Q: Which surface of the target does this minibinder cover? The target is a YahF/FdrA-like protein from Gammaproteobacteria.

Target: MRRGNIGIVGASGTGSQELSVRIHEFGGGVSQLIGTGGRDLSEKIGGLMMLDAIGMLENDPQTEIIALISKPPAPAVARKVLERARACRKPVVVCFLGRVETPVDEQGLQFARGSKEAALKAVMLSGVKQEISTCIRLTSR

Starting binder: RRIYRFRAEGPDFDGDAFYFAADRTLFFLPDDPDDNTVFPFPFPDFPDTLAPGDEVDVEAVYNGRIYPLRIRRLRR

In silico complex, binder last:
């Protein structure tokens, strides 16, 4: 049996579980799920656990894609987390639940509004191929 | 890797759509939080250069059913 290659760092227990389930449903697999606690991204705590967990997954040979999921962080903490994600050698998908607007995607750094979108992006980055017989076409105007 | 976001709506579907340009595939994600279906459609000819607000109409065939959909480019 082969383990998955998507590592999750979650500062939301419910969000982390949903993300893991969606990744599986979309044909991907999780290497590790690191929970940091719901208050990690508060101004007072400053995202210390998430920053450390990103480093752990960056150095994990089983993890090829990193997905972050949390409640909305304090603004200064969001900047720190995004700076760390930009510097990461592995692709990162960031999901700050409850935000309507997301930043523009960058090379190696993608954003998602919810767990379904985050899972889809992580699975597609992991190289899973979708083998479903479908067809679609533009309709004439 | 560029990903374009759309809103998709039709008589039997409301949800978001994402075009993964590298994979040339359009994915539909239903709004219903309990509906975990992913609808992938390989679509090499999809006009991924649409400006925000632009719309196209498509017919998607899934499980033998035809889903007419209007797809609108979103800002992000």
């Amino acid at each position: 049996m082969r383990r998955g290659n998507i590592g999750i760092v979650g500062a939301s227990g419910t969000g982390s579980q949903e993300l893991s389930v969606r990744i599986h449903e979309f044909g991907g697999g999780v290497s590790q799920l690191i929970g940091t606690g719901g208050r990690d991204l508060s101004e007072k705590i400053g995202g210390l656990m998430m920053l450390d967990a990103i480093g752990m997954l960056e150095n994990d040979p089983q993890t090829e894609i990193i997905a972050l999921i949390s409640k909305p962080p304090a603004p200064a903490v969001a900047r720190k987390v995004l700076e760390r994600a930009r510097a990461c050698r592995k692709p990162v998908v960031v999901c700050f639940l409850g935000r309507v607007e997301t930043p523009v995607d960058e090379q190696g750094l993608q954003f998602a509004r919810g767990s379904k979108e985050a899972a889809l992006k992580a699975v597609m980055l992991s190289g899973v191929k979708q083998e479903i017989s479908t067809c679609i076409r533009l309709t004439s105007r | 890797r560029r990903i374009y976001r759309f809103r998709a709506e039709g008589p039997d579907f409301d949800g978001d759509a994402f075009y993964f340009a590298a994979d040339r595939t359009l994915f539909f994600l239903p709004d219903d939080p309990d509906d975990n279906t992913v609808f992938p459609f390989p679509f090499p000819d999809f006009p991924d250069t649409l400006a925000p607000g632009d719309e196209v109409d498509v017919e998607a065939v899934y499980n033998g059913r035809i889903y007419p959909l209007r797809i609108r480019r979103l800002r992000r």

A: It covers a helical patch, including target Lys116, Leu120 and Met124, and pairs a strand with the target's tail around Cys135 to Thr139. All structures and outcomes here are computed predictions, not measurements.

Q: What does D32F+E59K do to the binder?

A: Binder Asp32 hydrogen-bonds through its backbone to target Lys116, while Glu59 makes backbone bonds and a salt bridge with target Arg137. The pair ranks worse, with no reliable pose. Placing lysine beside arginine may be repulsive, but neither substitution is isolated.

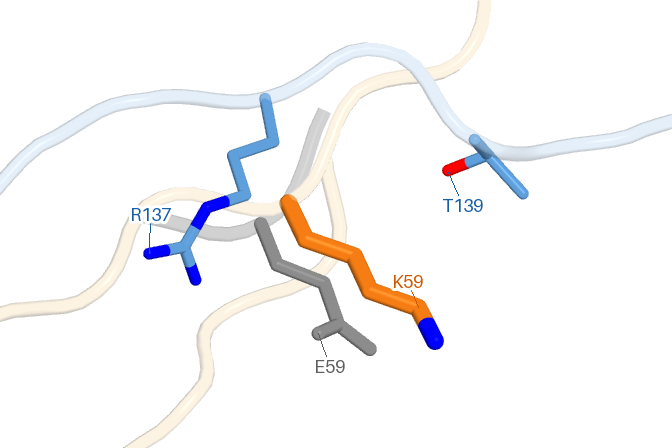
E59K beside target Arg137 and Thr139, with the old side chain gray, the new one orange and target residues blue. These views use one predicted model apiece and draw its polar contacts as dashes; the text follows the consensus of the predictions, so the two can differ.

Q: And F27E+P42E?

A: Binder Phe27 rests against target Leu120, Met124 and Gln130; Pro42 grazes target Thr134 and Ile136. This also ranks worse than the start, and its placement is uncertain. A charge probably suits that greasy helical patch poorly.

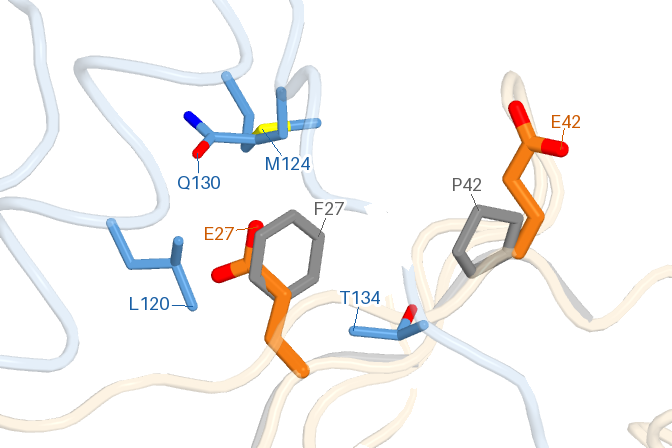
F27E+P42E, overlaid on the earlier pose, with target Leu120, Met124, Gln130 and Thr134.

Q: What about F27Y+D35N?

A: Alongside Phe27, this changes Asp35, whose backbone bonds to target Lys116. It ranks worse, so the start remains the working design. No dependable pose emerges to explain why.

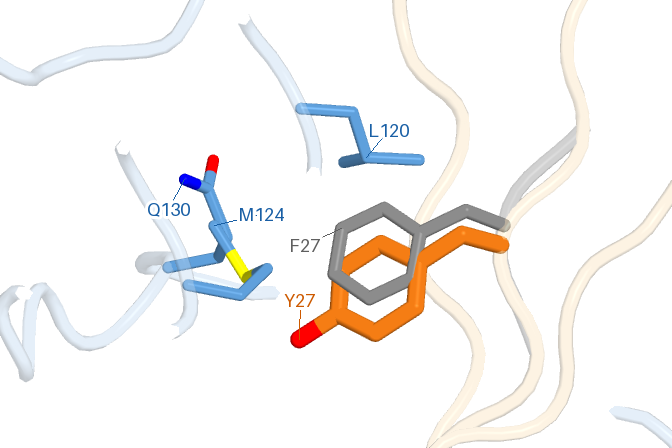
F27Y with target Leu120, Met124 and Gln130.

Q: How does T25I+N63R fare?

A: Neither original residue touches the target steadily. The pair ranks better and becomes the working design. Ile25 meets target Ile132, while Arg63 finds no steady partner. Added hydrophobic contact is a plausible reason, though the credit cannot be divided.

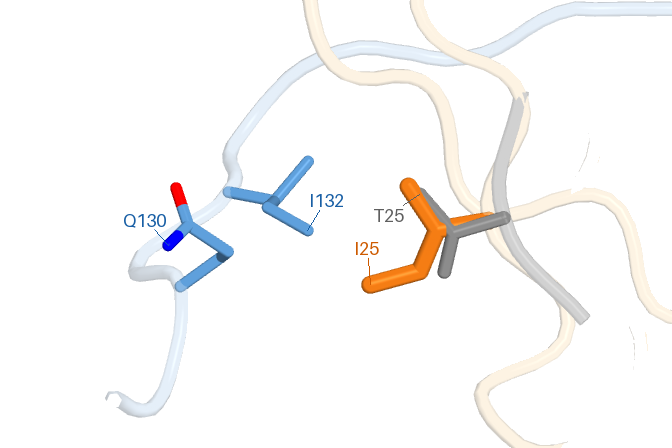
T25I with target Gln130 and Ile132.

Q: What happens with R76N?

A: The binder's terminal Arg76 lies against target Val104. The ranking hardly moves, and arginine stays. Asn76 has no lasting contact, suggesting the old one contributes little.

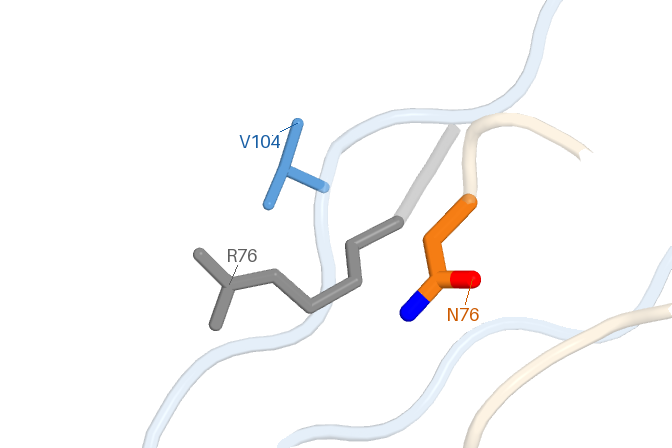
R76N with target Val104.

Q: And Y62W?

A: Binder Tyr62 touches target Thr134 in the working design. The variant ranks about level and is set aside. Tryptophan touches the same residue, so its larger ring apparently adds nothing here.

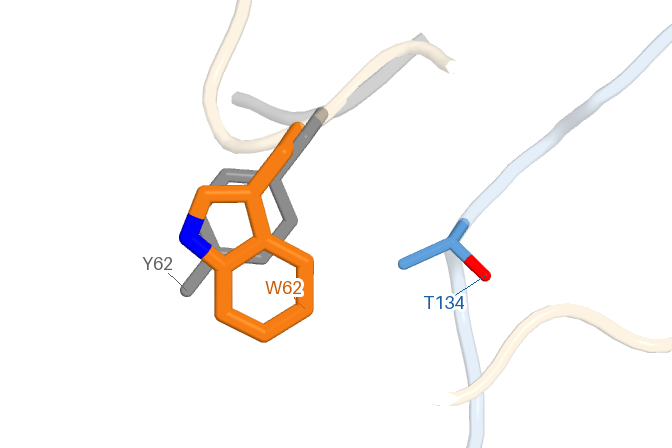
Y62W with target Thr134.

Q: What comes of E59Y+R76K?

A: Glu59 forms its salt bridge with target Arg137, and Arg76 touches target Val104. The result ranks worse and lacks a trustworthy pose. Since replacing Arg76 was tolerated earlier, the missing salt bridge is the likelier cause.

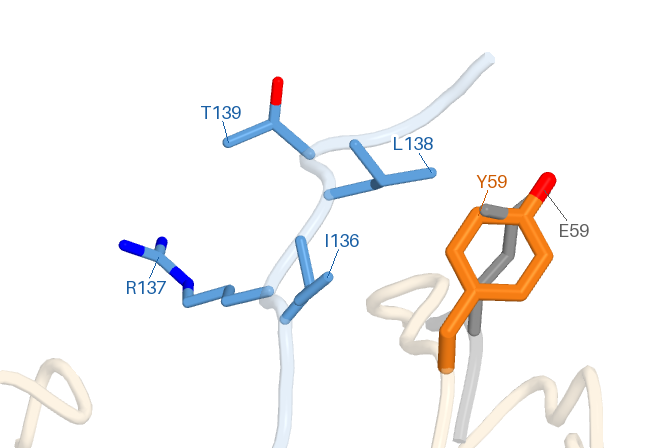
E59Y with target Ile136 through Thr139.

Q: How about F6L?

A: Phe6, in the binder's first strand, has no steady target contact. The ranking is essentially unchanged, so phenylalanine stays. Leucine also makes no steady contact, which may explain the tie, though neighboring Arg5 gains a salt bridge to target Glu117.

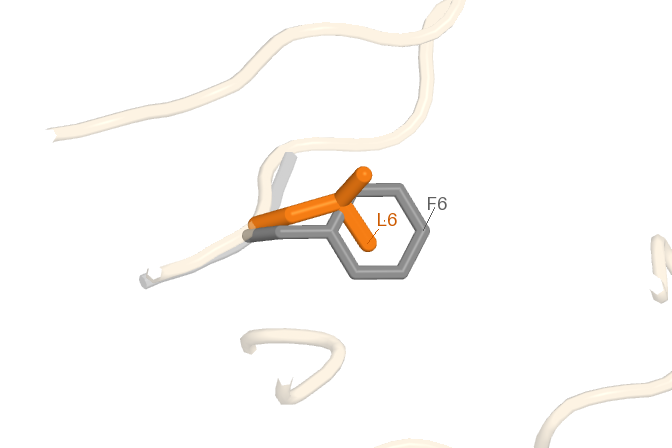
F6L, with no target residue near enough to draw.

Q: What does P42K do?

A: Pro42, in the binder's fourth strand, now leans on target Ile132. This round ranks about the same and is not carried forward. Lys42 bonds to the backbones of target Ile132, Thr134 and Ile136; the contacts do not explain why that brings no gain.

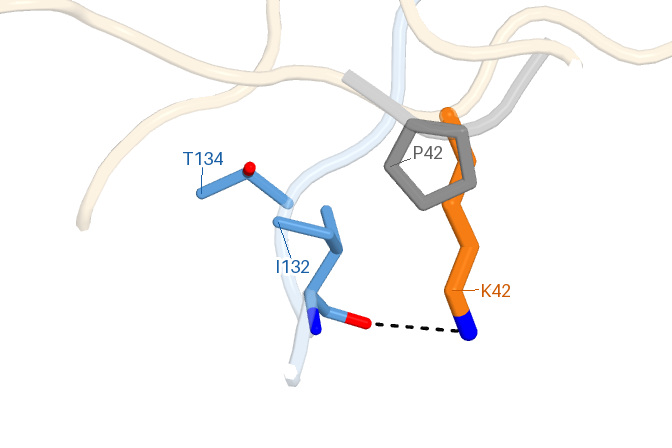
P42K with target Ile132 and Thr134.

Q: And P42H+R76N?

A: The old residues touch target Ile132 and Val104, respectively. Together the substitutions rank better, and both are kept. His42 pairs its backbone with target Thr134 and Ile136, and Asn76 with target Asp105. Anchoring both places may help, since R76N alone and similar pairing by Lys42 were each neutral.

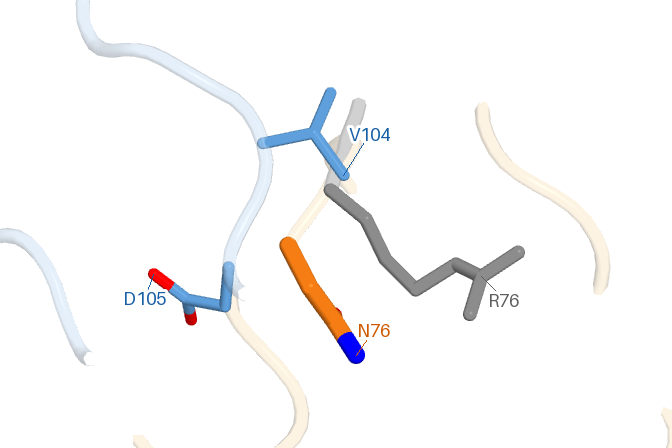
R76N with target Val104 and Asp105.

Q: Where does P40A land?

A: Binder Pro40 touches target Ile132 and bonds through its backbone to target Thr134. The variant ranks far better and becomes the working design. Ala40 retains the Ile132 contact and pairs with target Ser133. Unlike proline, alanine has a backbone NH to donate, which probably helps this strand align with the tail.

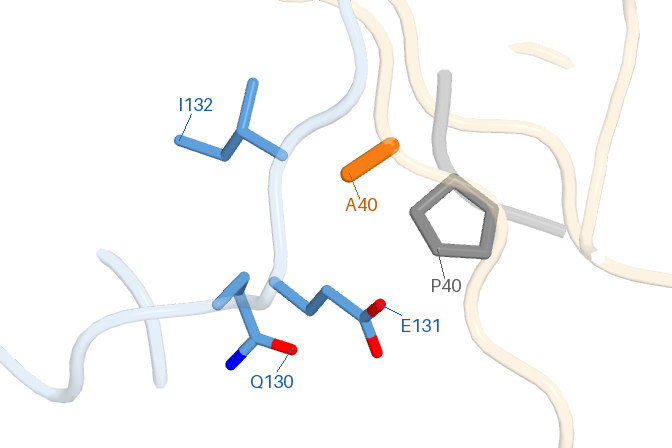
P40A with target Gln130, Glu131 and Ile132.

Q: What about F18V?

A: Phe18, in the binder's second strand, covers target Glu117 and Leu120. Valine ranks far worse. It reaches only Glu117, so it is probably too short to cover this helix well.

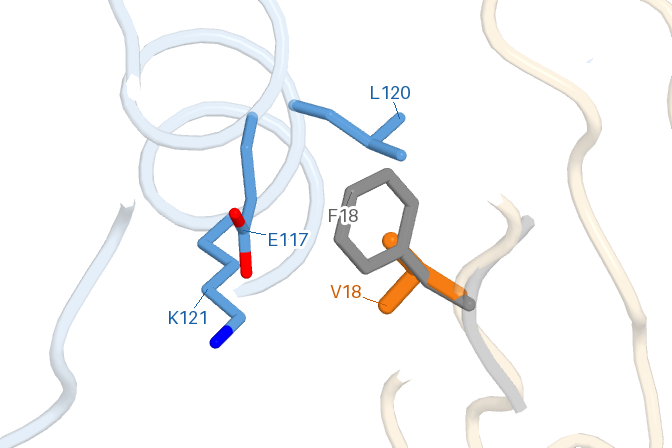
F18V with target Glu117, Leu120 and Lys121.

Q: How does F27Y+V56I compare?

A: Phe27 sits on target Leu120, Met124 and Gln130, and Val56 on target Leu138. This pair ranks far worse. Both replacements keep those partners, so the contacts explain little. Burying tyrosine's hydroxyl could be costly, consistent with the earlier polar substitutions at 27, but none was made alone.

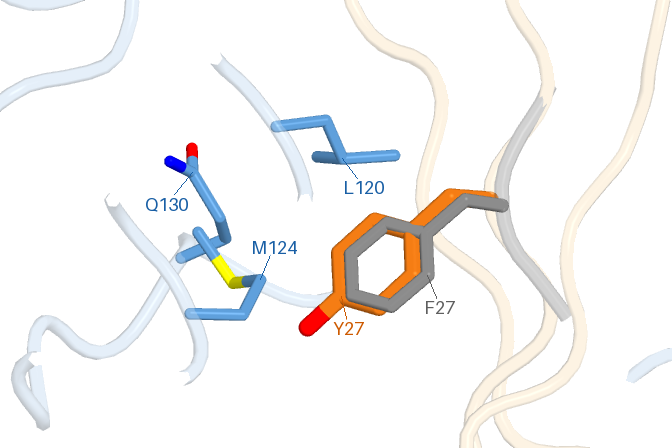
F27Y with target Leu120, Met124 and Gln130.

Q: And R5T+F18D?

A: Binder Arg5 lies against target Arg113 and forms a salt bridge with target Glu117, which Phe18 also covers. The combination ranks far worse. Thr5 scarcely reaches the target, and Asp18 gains a salt bridge to target Arg113 but sits near the negative Glu117. Lost coverage and repulsion may both contribute.

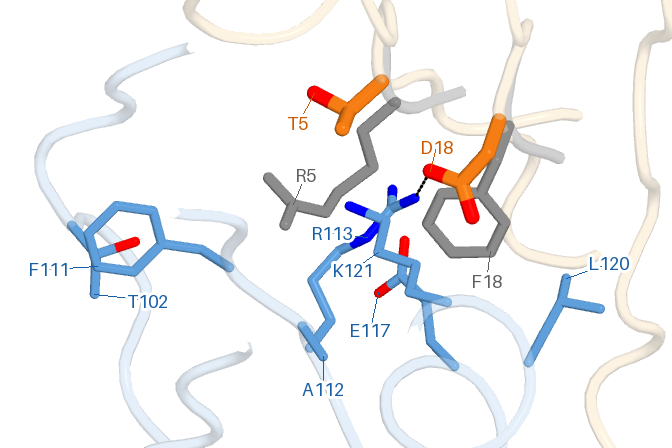
R5T+F18D with target residues including Arg113, Glu117, Leu120 and Lys121.

Q: What does Y62W do in the present working design?

A: Here Tyr62 has no steady target contact. Tryptophan ranks better and is adopted. It lies against target Glu131 and Ser133, while binder Val61 gains contacts with target Ser133 and Cys135. The intervening substitutions may have shifted the tail within the larger ring's reach, which would account for the earlier tie.

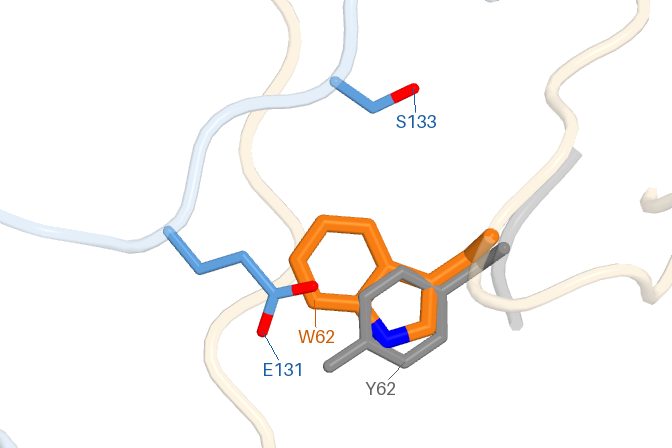
Y62W with target Glu131 and Ser133.

Q: How about N36M?

A: Asn36, in a binder loop, touches target Glu25. The substitution ranks far worse. Methionine reaches target Arg22, Glu25, Phe26 and Lys116, but binder Phe20 loses target Leu120 and binder Val61 loses its bond to target Ser133. The longer side chain may nudge the binder out of position.

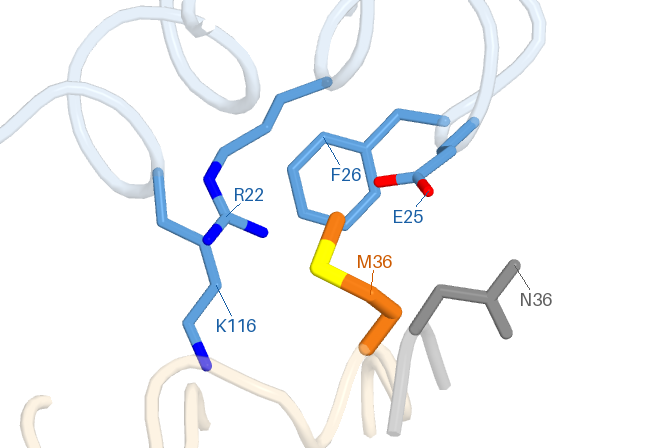
N36M with target Arg22, Glu25, Phe26 and Lys116.

Q: And R5K?

A: Arg5 now hydrogen-bonds to target Thr102, besides contacting Arg113 and Glu117. Lysine ranks far worse. It keeps the hydrogen bond and salt bridge but leaves target Arg113, as do binder Arg75 and Asn76. Arginine's flat guanidinium group may supply packing that charge alone cannot.

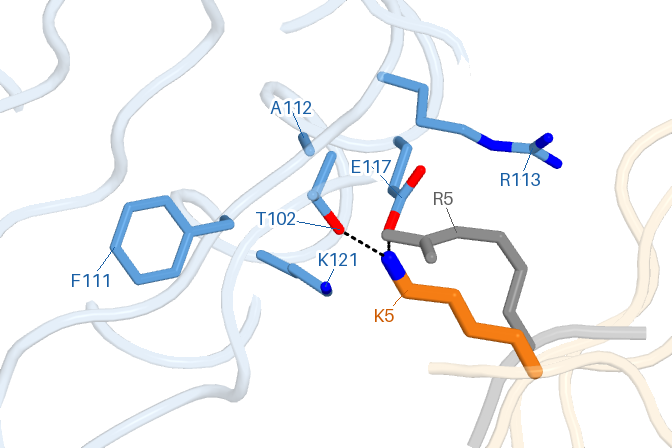
R5K with target residues including Thr102, Arg113 and Glu117.

Q: What happens with F43I+V61W?

A: Binder Phe43 spans target Ile136, Arg137 and Leu138; Val61 bonds through its backbone to target Ser133 and Cys135. Against the working design, this ranks far worse. Ile43 loses Arg137, and Trp61 loses Ser133. Either reduced coverage or added bulk could disturb the fit along the tail.

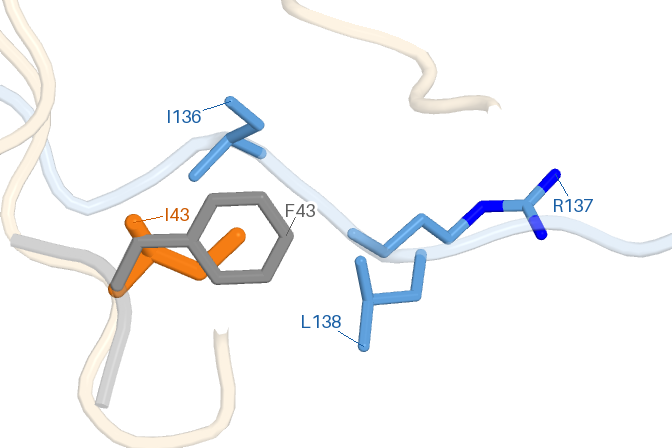
F43I with target Ile136, Arg137 and Leu138.

Q: Which design is best overall?

A: The one carrying T25I+P40A+P42H+Y62W+N63R+R76N. It ranks far better than the start, with a confidently predicted interface.

Final binder: RRIYRFRAEGPDFDGDAFYFAADRILFFLPDDPDDNTVFAFHFPDFPDTLAPGDEVDVEAVWRGRIYPLRIRRLRN

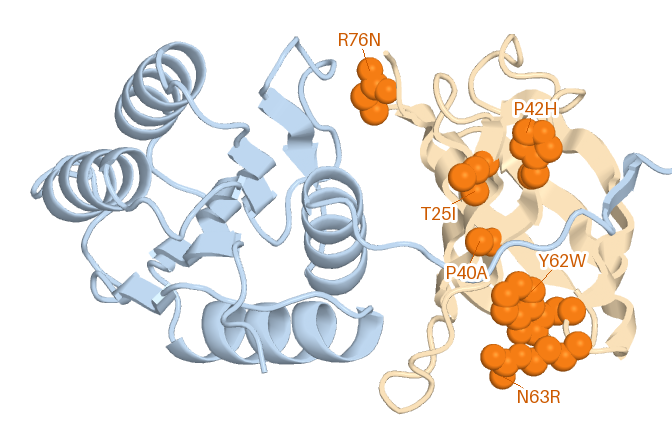
The final complex, with the target pale blue, the binder pale orange and changed side chains as orange spheres.

Q: What does this target want from a binder?

A: Along the target's tail, the predictions favor backbone pairing from binder positions 40, 42, 57, 59 and 61, with alanine over proline at 40 the clearest gain. They favor hydrophobic side chains alongside, such as Ile25, Phe43 and Trp62, and probably Glu59 opposite target Arg137.

On the helical patch, they favor binder Phe18, Phe20 and Phe27 over target Glu117, Leu120 and Met124, with binder Arg5 against target Arg113. They disfavor shrinking Phe18, lysine at 5, methionine at 36 and, less certainly, polar groups at 27.